Mutating an antibody Fv against a DUF3489 domain protein

A lysine, one residue from the target's C-terminus, marked the site, with the light chain's loops gathered around it. The target was a DUF3489 domain-containing protein from Hyphomonadaceae. All structures were computed, and every statement about binding came from prediction rather than measurement.

Target sequence: MTDQHTIDAPRDGTKEARLVAALTGKGQTLKHLSNLLAWQPHTVRAAMTRLRKRGYVIDRIAKTEKSAARFKLRGDKA

Starting Fv: VH: EVQLVESGGGLVQPGGSLRLSCAASGFTLSYYWIHWVRQAPGKGLEWVARIMSFIDYIRYADSVKGRFTISADTSKNTAYLQMNSLRAEDTAVYYCARQIISYRYLASFLAYWGQGTLVTVSS VL: DIQMTQSPSSLSASVGDRVTITCRASQDISRYGYNFLAWYQQKPGKAPKLLIYWASRLQSGVPSRFSGSGSGTDFTLTISSLQPEDFATYYCQQADELPLTFGQGTKVEIK

The predicted pose of the binder on its target:
Amino acid sequence: MTDQHTIDAPRDGTKEARLVAALTGKGQTLKHLSNLLAWQPHTVRAAMTRLRKRGYVIDRIAKTEKSAARFKLRGDKA
Amino acid sequence: EVQLVESGGGLVQPGGSLRLSCAASGFTLSYYWIHWVRQAPGKGLEWVARIMSFIDYIRYADSVKGRFTISADTSKNTAYLQMNSLRAEDTAVYYCARQIISYRYLASFLAYWGQGTLVTVSS
Amino acid sequence: DIQMTQSPSSLSASVGDRVTITCRASQDISRYGYNFLAWYQQKPGKAPKLLIYWASRLQSGVPSRFSGSGSGTDFTLTISSLQPEDFATYYCQQADELPLTFGQGTKVEIK
């Protein structure tokens, strides 16, 4: 038997599902995530920590001269 | 439970336009990547476009850029593919598909598909 | 773009036979120790059905006679004991980069 651990997707319609959706693509700053989700920044950070503990790989893309640090789910070259 | 239903296909002349719909049920469409994939008669599968509407993230295949527009209406839980300047080579069955959600890493594996809608571009 | 080349283009086999289909990517499609490859089954008049993802993981509801292997650029779909309902066309697909690209398909016919 293959030991394939698959984490269930967040329940549809939950705040966690919206966070997972927001972390797709090229990445979002903490401020954009906070605004998009209507959460305080510390709540966004805590939720990302919880996703990481569940096995999600969330990259932090270092800030640049024109952008604050961004966060994204790791995946294909999208 | 999760269902996708395409509609809007038909016969159209070259240079014409059609709008395809992908009605979703069993999930909130805007929080998932929705893809359009087409299949010409007797041929293989060709990826066309994708959208993650919650973050307004859209990508197109080069063969359709500038002619096709993917969009979504969250109030109707429906994605659309507006096809303009249609050519004979656009003749295909058009499928919408939802990407699997996988732990650890995101990848565009297409677990849920609609039944497809046929677009025929012929004079 | 990443080209996906399948072989054979078609085959005929008897019920009970072991069937092997190969897929070659024009460049390495592994990242982070995972192969960004899927296999689909398509029956006439129907949408494709996901069989295998990450090259070797079986999708829920897919019979265990289907298996996938390989890494990097070379991948294999195996049907260990062909059944009548396995008459279909099989496609590989890379998910490493856009555009998503599919193999040209392998048509499996039952003798």
């Amino acid at each position: 038997m293959t030991d394939q651990h698959t984490i269930d997707a967040p329940r549809d319609g939950t705040k966690e599902a919206r966070l997972v959706a927001a972390l797709t693509g090229k990445g979002q700053t903490l401020k954009h995530l906070s605004n998009l989700l209507a959460w305080q920044p510390h709540t966004v950070r805590a939720a990302m920590t919880r996703l990481r503990k569940r096995g999600y790989v969330i990259d932090r893309i270092a800030k640049t001269e024109k952008s604050a640090a961004r966060f994204k789910l790791r995946g294909d070259k999208a | 439970e999760v269902q996708l239903v395409e509609s809007g296909g038909g016969l159209v002349q070259p240079g014409g336009s059609l709008r395809l719909s992908c009605a979703a049920s069993g999930f909130t469409l805007s929080y998932y990547w929705i893809h359009w994939v087409r299949q010409a008669p007797g041929k293989g599968l060709e990826w066309v476009a994708r959208i993650m509407s919650f973050i307004d993230y859209i990508r197109y295949a080069d063969s359709v850029k500038g002619r096709f527009t993917i969009s979504a209406d969250t109030s109707k839980n429906t994605a659309y593919l507006q096809m303009n300047s249609l050519r004979a080579e656009d003749t295909a069955v058009y499928y919408c598909a939802r990407q699997i959600i996988s732990y650890r890493y995101l990848a565009s594996f297409l677990a849920y598909w609609g039944q497809g809608t046929l677009v025929t571009v012929s004079s | 773009d990443i080209q996906m080349t399948q072989s054979p283009s078609s085959l005929s086999a008897s019920v009970g036979d072991r069937v092997t289909i190969t897929c070659r990517a024009s460049q390495d499609i592994s990242r982070y120790g995972y192969n960004f490859l899927a296999w689909y089954q398509q029956k006439p008049g129907k949408a494709p059905k996901l069989l295998i993802y990450w090259a070797s993981r079986l999708q829920s509801g897919v019979p265990s006679r289907f298996s996938g292997s390989g890494s990097g650029t070379d991948f294999t779909l195996t049907i260990s004991s062909l059944q009548p309902e396995d008459f279909a066309t099989y496609y590989c697909q890379q998910a490493d980069e856009l555009p998503l690209t599919f193999g040209q398909g392998t048509k499996v016919e039952i003798k």

H: and L: mark heavy- and light-chain residues, numbered sequentially along each chain, and residues without a prefix are the target's. At the start, CDR-H1 and CDR-H2 covered a helical patch around Ala21 and Thr24, while CDR-H3 and the light chain held the tail from Arg74 through that lysine, Lys77. This design was the first lead, and each mutant was built on and compared with the current lead.

H:Tyr32→Ile + L:Ala95→Gly ranked about level with the start. Isoleucine could not keep the CDR-H1 tyrosine's hydrogen bond to Asp12, and CDR-L3 position 95 only grazed Asp76 either way. New tail contacts at Gly75, Asp76 and Ala78 may have compensated.

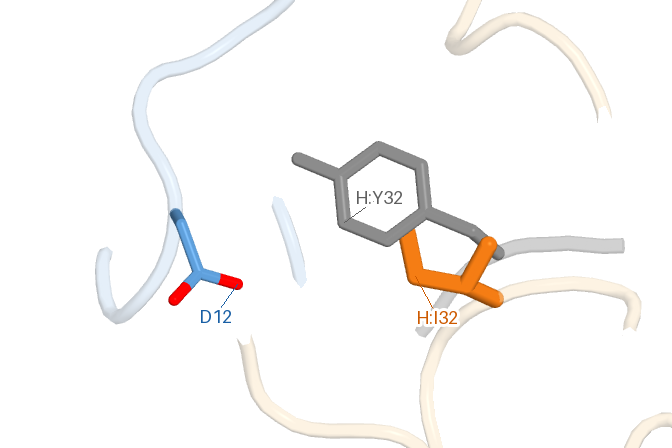
H:Tyr32→Ile beside Asp12, with the old side chain gray, the new one orange and target residues blue. Throughout, dashed lines are the polar contacts of just the one model drawn; the discussion ignores those that don't recur across predictions.

With H:Trp33→Asn, predicted affinity decreased sharply. The CDR-H1 tryptophan had rested against Thr24, and the mutant could not be docked reliably. A small amide probably could not replace the broad ring.

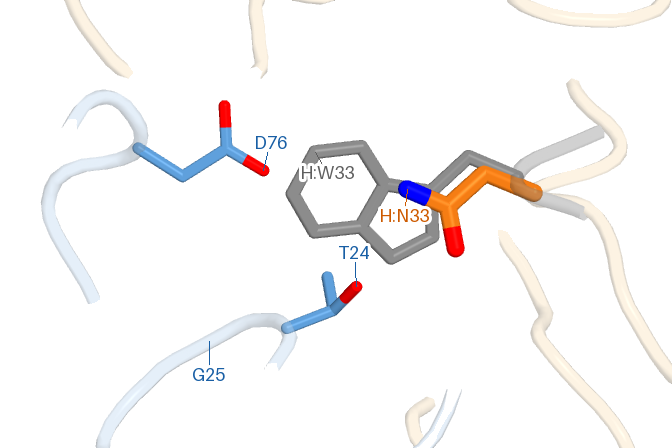
H:Trp33→Asn with Thr24, Gly25 and Asp76.

H:Phe27→Ser left predicted affinity essentially unchanged. Both side chains at this CDR-H1 position merely brushed Asp12, so there was little contact to lose.

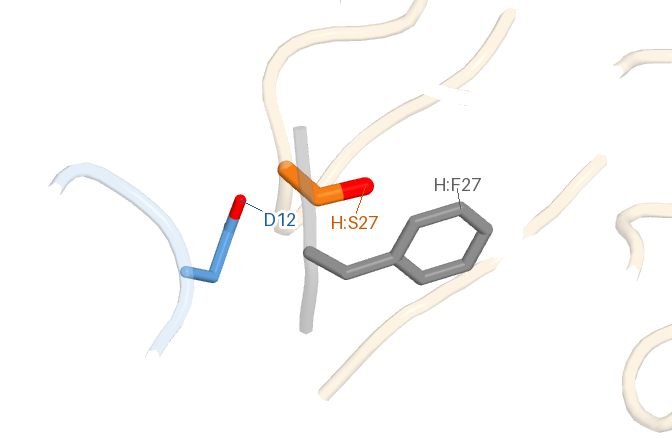
H:Phe27→Ser near Asp12.

H:Phe54→Met + H:Tyr57→Thr, both in CDR-H2, ranked alongside the current lead. Methionine, also large and nonpolar, kept the phenylalanine's contacts with Arg18, Ala21, Ala22 and Leu36, missing only Leu37. Threonine gave up the tyrosine's contacts with Gly25, Lys26 and the Ala78 backbone, but H:Arg59 also ceased to crowd Lys26, perhaps offsetting that loss.

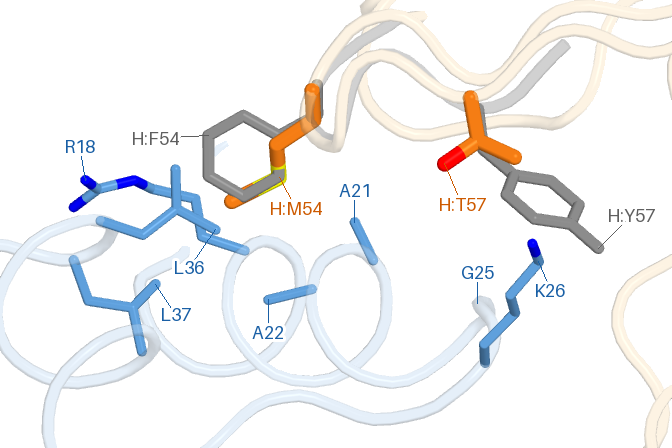
H:Phe54→Met + H:Tyr57→Thr with Arg18, Ala21, Ala22, Gly25, Lys26, Leu36 and Leu37.

H:Met52→Thr + L:Phe36→Leu was expected to be a much weaker binder. The CDR-H2 methionine had covered Ala21 and Thr24, and the CDR-L1 phenylalanine had lain over Gly75 and Asp76. No trustworthy complex emerged, and shrinking either side chain could have been responsible.

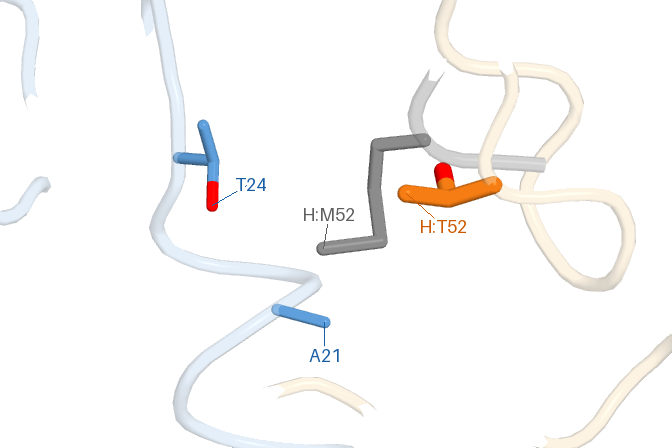
H:Met52→Thr with Ala21 and Thr24.

H:Arg59→Ser + L:Tyr34→His ranked higher and became the current lead. Serine removed a positive CDR-H2 charge from beside the positive Lys26, and H:Trp33 gained a hydrogen bond to Thr24. Neither residue at CDR-L1 position 34 made lasting contact, so relief of repulsion was the likelier explanation, although the mutations were not tested singly.

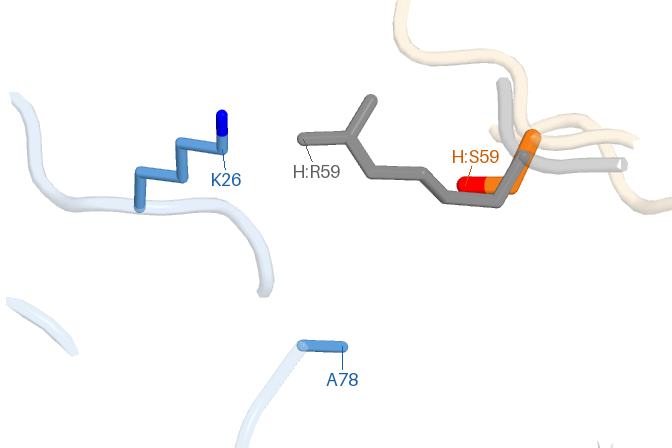
H:Arg59→Ser with Lys26 and Ala78.

H:Tyr105→Val + L:His34→Tyr made no clear difference to predicted affinity. In CDR-H3, valine stayed against Arg74 and traded Val57 for Gly75, while the restored light-chain tyrosine reached His5. An aromatic ring at H:105 seemed dispensable in this pairing.

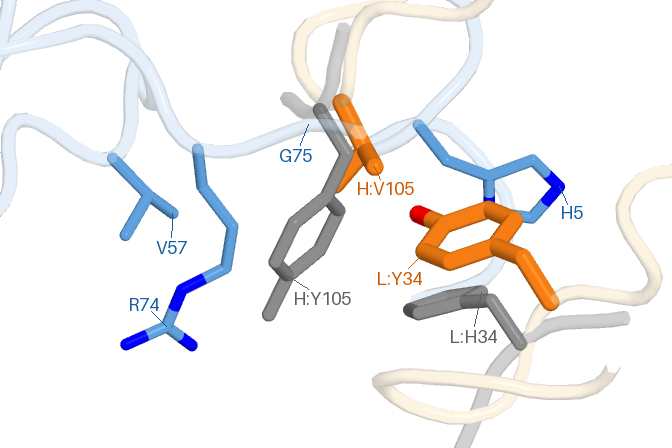
H:Tyr105→Val + L:His34→Tyr with His5, Val57, Arg74 and Gly75.

Predicted affinity decreased with H:Ile55→His. The CDR-H2 isoleucine had sat against Ala22. Histidine kept that contact, reached Gln28 and hydrogen-bonded to the backbone of Ala21 and Ala22. However, H:Trp33 lost its bond to Thr24, H:Phe54 left Leu37, and H:Tyr57 exchanged its Ala78 bond for one to Gln28. The polar ring apparently gained its bonds at its neighbours' expense.

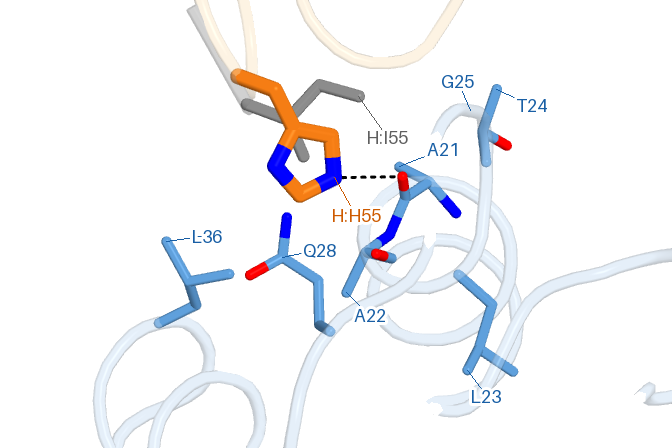
H:Ile55→His with Ala21, Ala22, Thr24 and Gln28.

L:Arg31→Leu ranked far lower. The CDR-L1 arginine had lain along Lys77 despite their like charges, and without it the model found no dependable binding mode. Its length and hydrogen-bonding tip may have outweighed the repulsion.

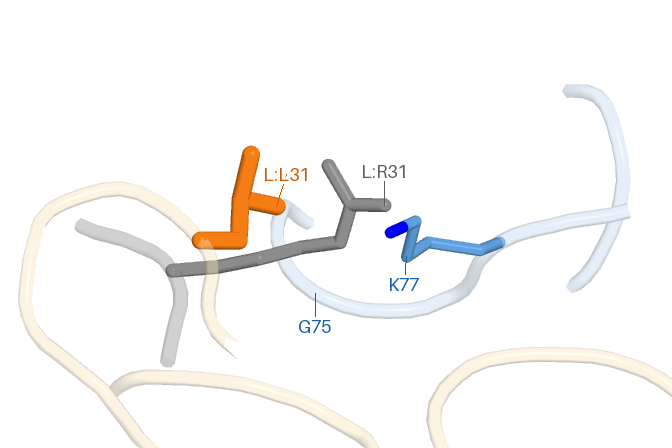
L:Arg31→Leu with Gly75 and Lys77.

L:Glu97→Gln was expected to bind about as well as the current lead. The neutral amide in CDR-L3 still touched Lys77 but could not form the glutamate's salt bridge, suggesting that this ion pair contributed little.

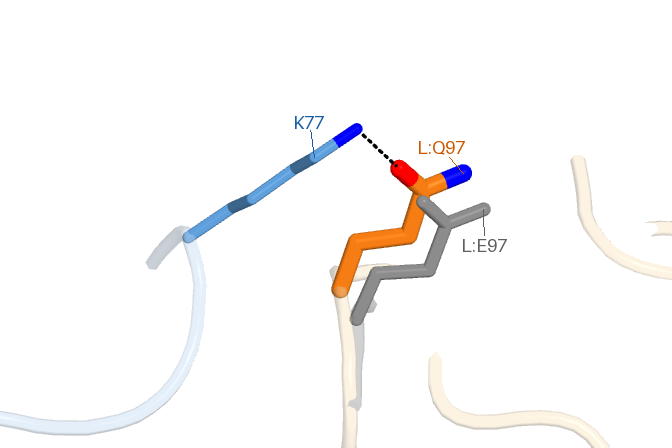
L:Glu97→Gln beside Lys77.

H:Tyr103→Val + H:Leu106→Gly, both in CDR-H3, was expected to be a weaker binder. In the current lead, the tyrosine had contacted Asp8, Gly55 and Tyr56, whereas valine only skimmed that region. Glycine kept the backbone hydrogen bonds to Arg74 and Asp76 but lost the leucine's contact with Thr24. H:Tyr31 and H:Phe54 also left Ala21, hinting at a looser hold on the helix.

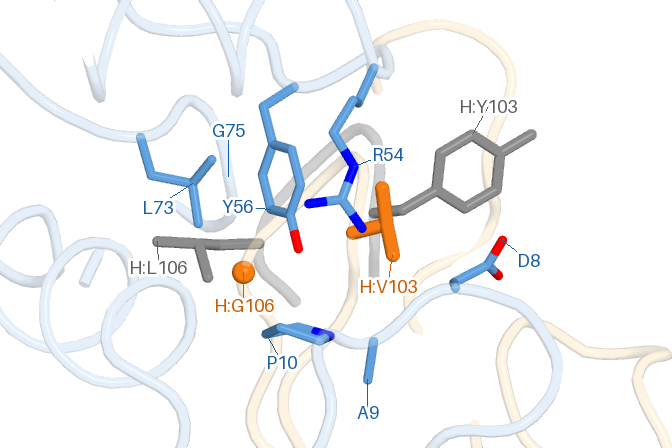
H:Tyr103→Val + H:Leu106→Gly with Asp8, Ala9, Tyr56, Leu73 and Gly75.

Predicted affinity increased with H:Tyr103→Asn + L:Asp96→Leu, which became the current lead. Asparagine made only glancing contacts, so the tyrosine's packing looked expendable. In CDR-L3, leucine kept the backbone hydrogen bond to Lys77 and added side-chain contact, plausibly with the lysine's hydrocarbon stem. L:Arg31 now bonded to the backbone of Gly75 and Asp76, its charge no longer close to Lys77. This rearrangement may explain the gain, despite lost contacts from H:Tyr57 to Ala78 and L:Glu97 to Lys77, but neither mutation was isolated.

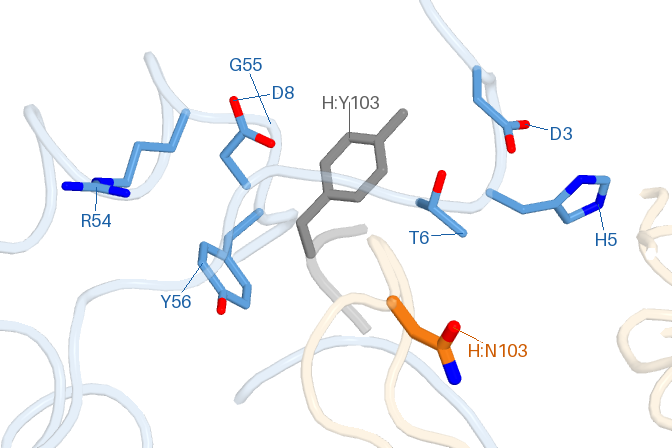
H:Tyr103→Asn with His5, Thr6, Asp8, Gly55 and Tyr56.

H:Leu106→Ala + L:Arg31→Glu ranked lower. Alanine retained the backbone bonds and touched Leu73, but both it and H:Met52 lost Thr24. Glutamate, though opposite in charge to Lys77, hardly reached it and forfeited the arginine's bonds to Gly75 and Asp76. Either loss could have mattered.

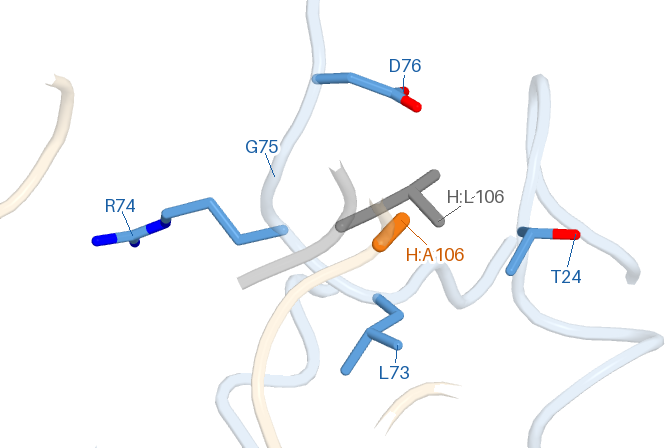
H:Leu106→Ala with Thr24, Leu73, Arg74, Gly75 and Asp76.

For H:Tyr105→Asp + L:Tyr32→Glu, predicted affinity decreased steeply. These CDR-H3 and CDR-L1 tyrosines had both covered Arg74 and Gly75, with H:Tyr105 also reaching Val57. The mutant's placement was too uncertain to interpret. Two acids near an arginine might look complementary, but they probably could not replace the lost packing.

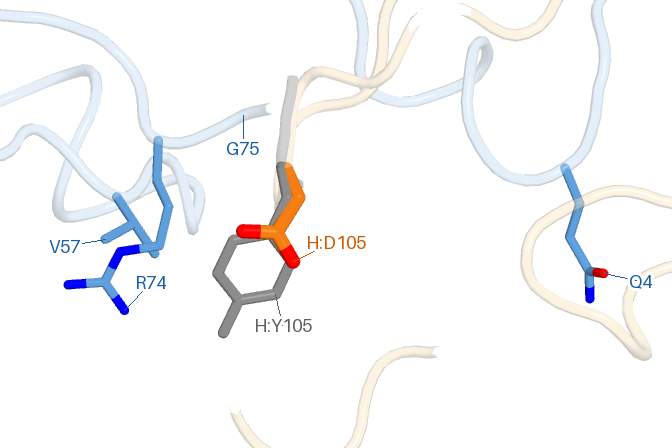
H:Tyr105→Asp with Gln4, Val57, Arg74 and Gly75.

L:Glu97→Asp did not appreciably move the ranking. The glutamate by now only grazed Lys77, and the shorter aspartate made firmer contact without predicted benefit. Like the glutamine result, this suggested a tolerant position.

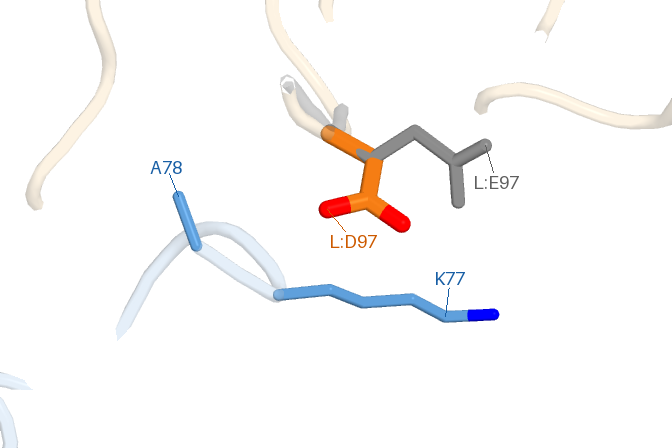
L:Glu97→Asp with Lys77 and Ala78.

H:Tyr57→Glu was expected to be a stronger binder and became the current lead. Glutamate preserved the tyrosine's contacts with Gly25 and Lys26, including a hydrogen bond to the Lys26 backbone. H:Trp33 gained a bond to the Thr24 backbone, while H:Met52 lost contact with Thr24. Negative charge near Lys26, which the earlier threonine lacked, may have helped, though no salt bridge was seen.

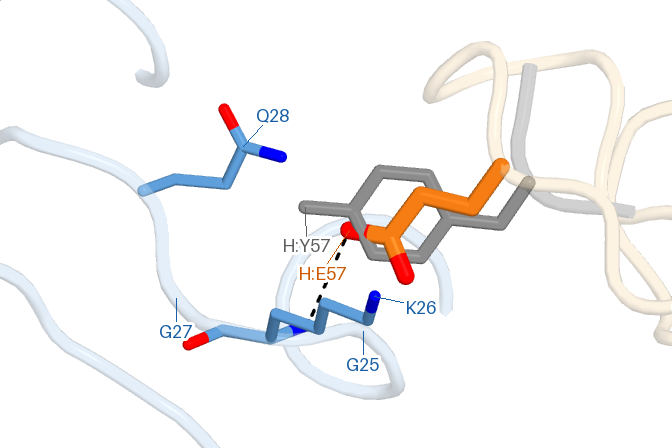
H:Tyr57→Glu with Gly25, Lys26, Gly27 and Gln28.

H:Arg50→Trp + H:Leu106→Phe ranked much lower. The CDR-H2 tryptophan pressed against Ala78, which arginine had only brushed. Phenylalanine kept Thr24 and also reached Ala78, but the backbone bond to Asp76 disappeared, as did the H:Trp33 bond to the Thr24 backbone and contacts with Ala21 and Gly75. Together, the two rings probably overfilled the space by the tail.

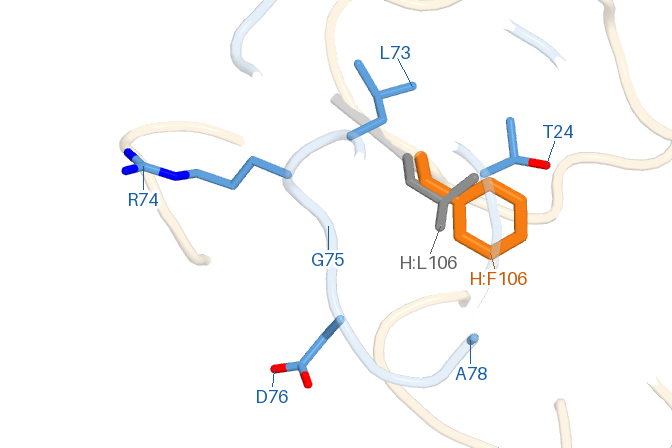
H:Leu106→Phe with Thr24, Arg74, Asp76 and Ala78.

The best design overall carried H:Tyr57→Glu + H:Arg59→Ser + H:Tyr103→Asn + L:Tyr34→His + L:Asp96→Leu. It ranked far higher than the start, and its interface was predicted with confidence.

Final Fv: VH: EVQLVESGGGLVQPGGSLRLSCAASGFTLSYYWIHWVRQAPGKGLEWVARIMSFIDEISYADSVKGRFTISADTSKNTAYLQMNSLRAEDTAVYYCARQIISNRYLASFLAYWGQGTLVTVSS VL: DIQMTQSPSSLSASVGDRVTITCRASQDISRYGHNFLAWYQQKPGKAPKLLIYWASRLQSGVPSRFSGSGSGTDFTLTISSLQPEDFATYYCQQALELPLTFGQGTKVEIK

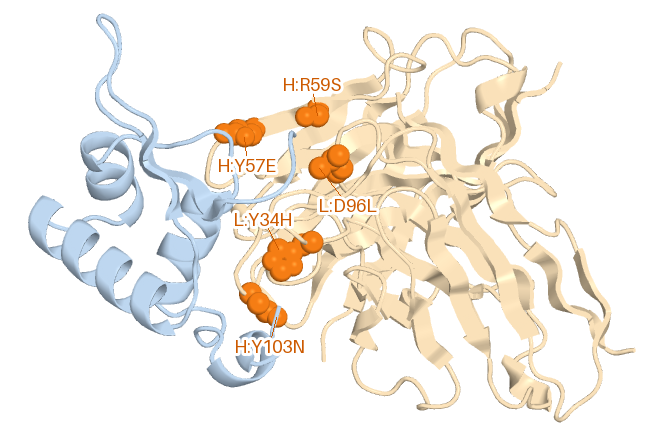
The final complex, with the target pale blue, the binder pale orange and side chains that differ from the start as orange spheres.

On the helical patch, the predictions favored tryptophan at H:33 against Thr24, with nonpolar side chains around Ala21, Ala22 and Leu36: methionine at H:52, phenylalanine or methionine at H:54, and isoleucine at H:55. Near Lys26 they favored glutamate at H:57 and, less certainly, a small neutral residue at H:59.

Along the tail, they favored backbone hydrogen bonds from H:Leu106, L:Leu96 and L:Arg31, with uncharged packing over Arg74 to Asp76 from H:105, L:Tyr32 and L:Phe36. Leucine looked the right size at H:106, although every replacement came with a second mutation. H:27, H:103 and L:97 appeared forgiving. The changes to avoid were replacing L:Arg31, shrinking H:Trp33, putting histidine at H:55, crowding Ala78 with two rings, and trading the tyrosines over Arg74 for acids on the strength of charge alone.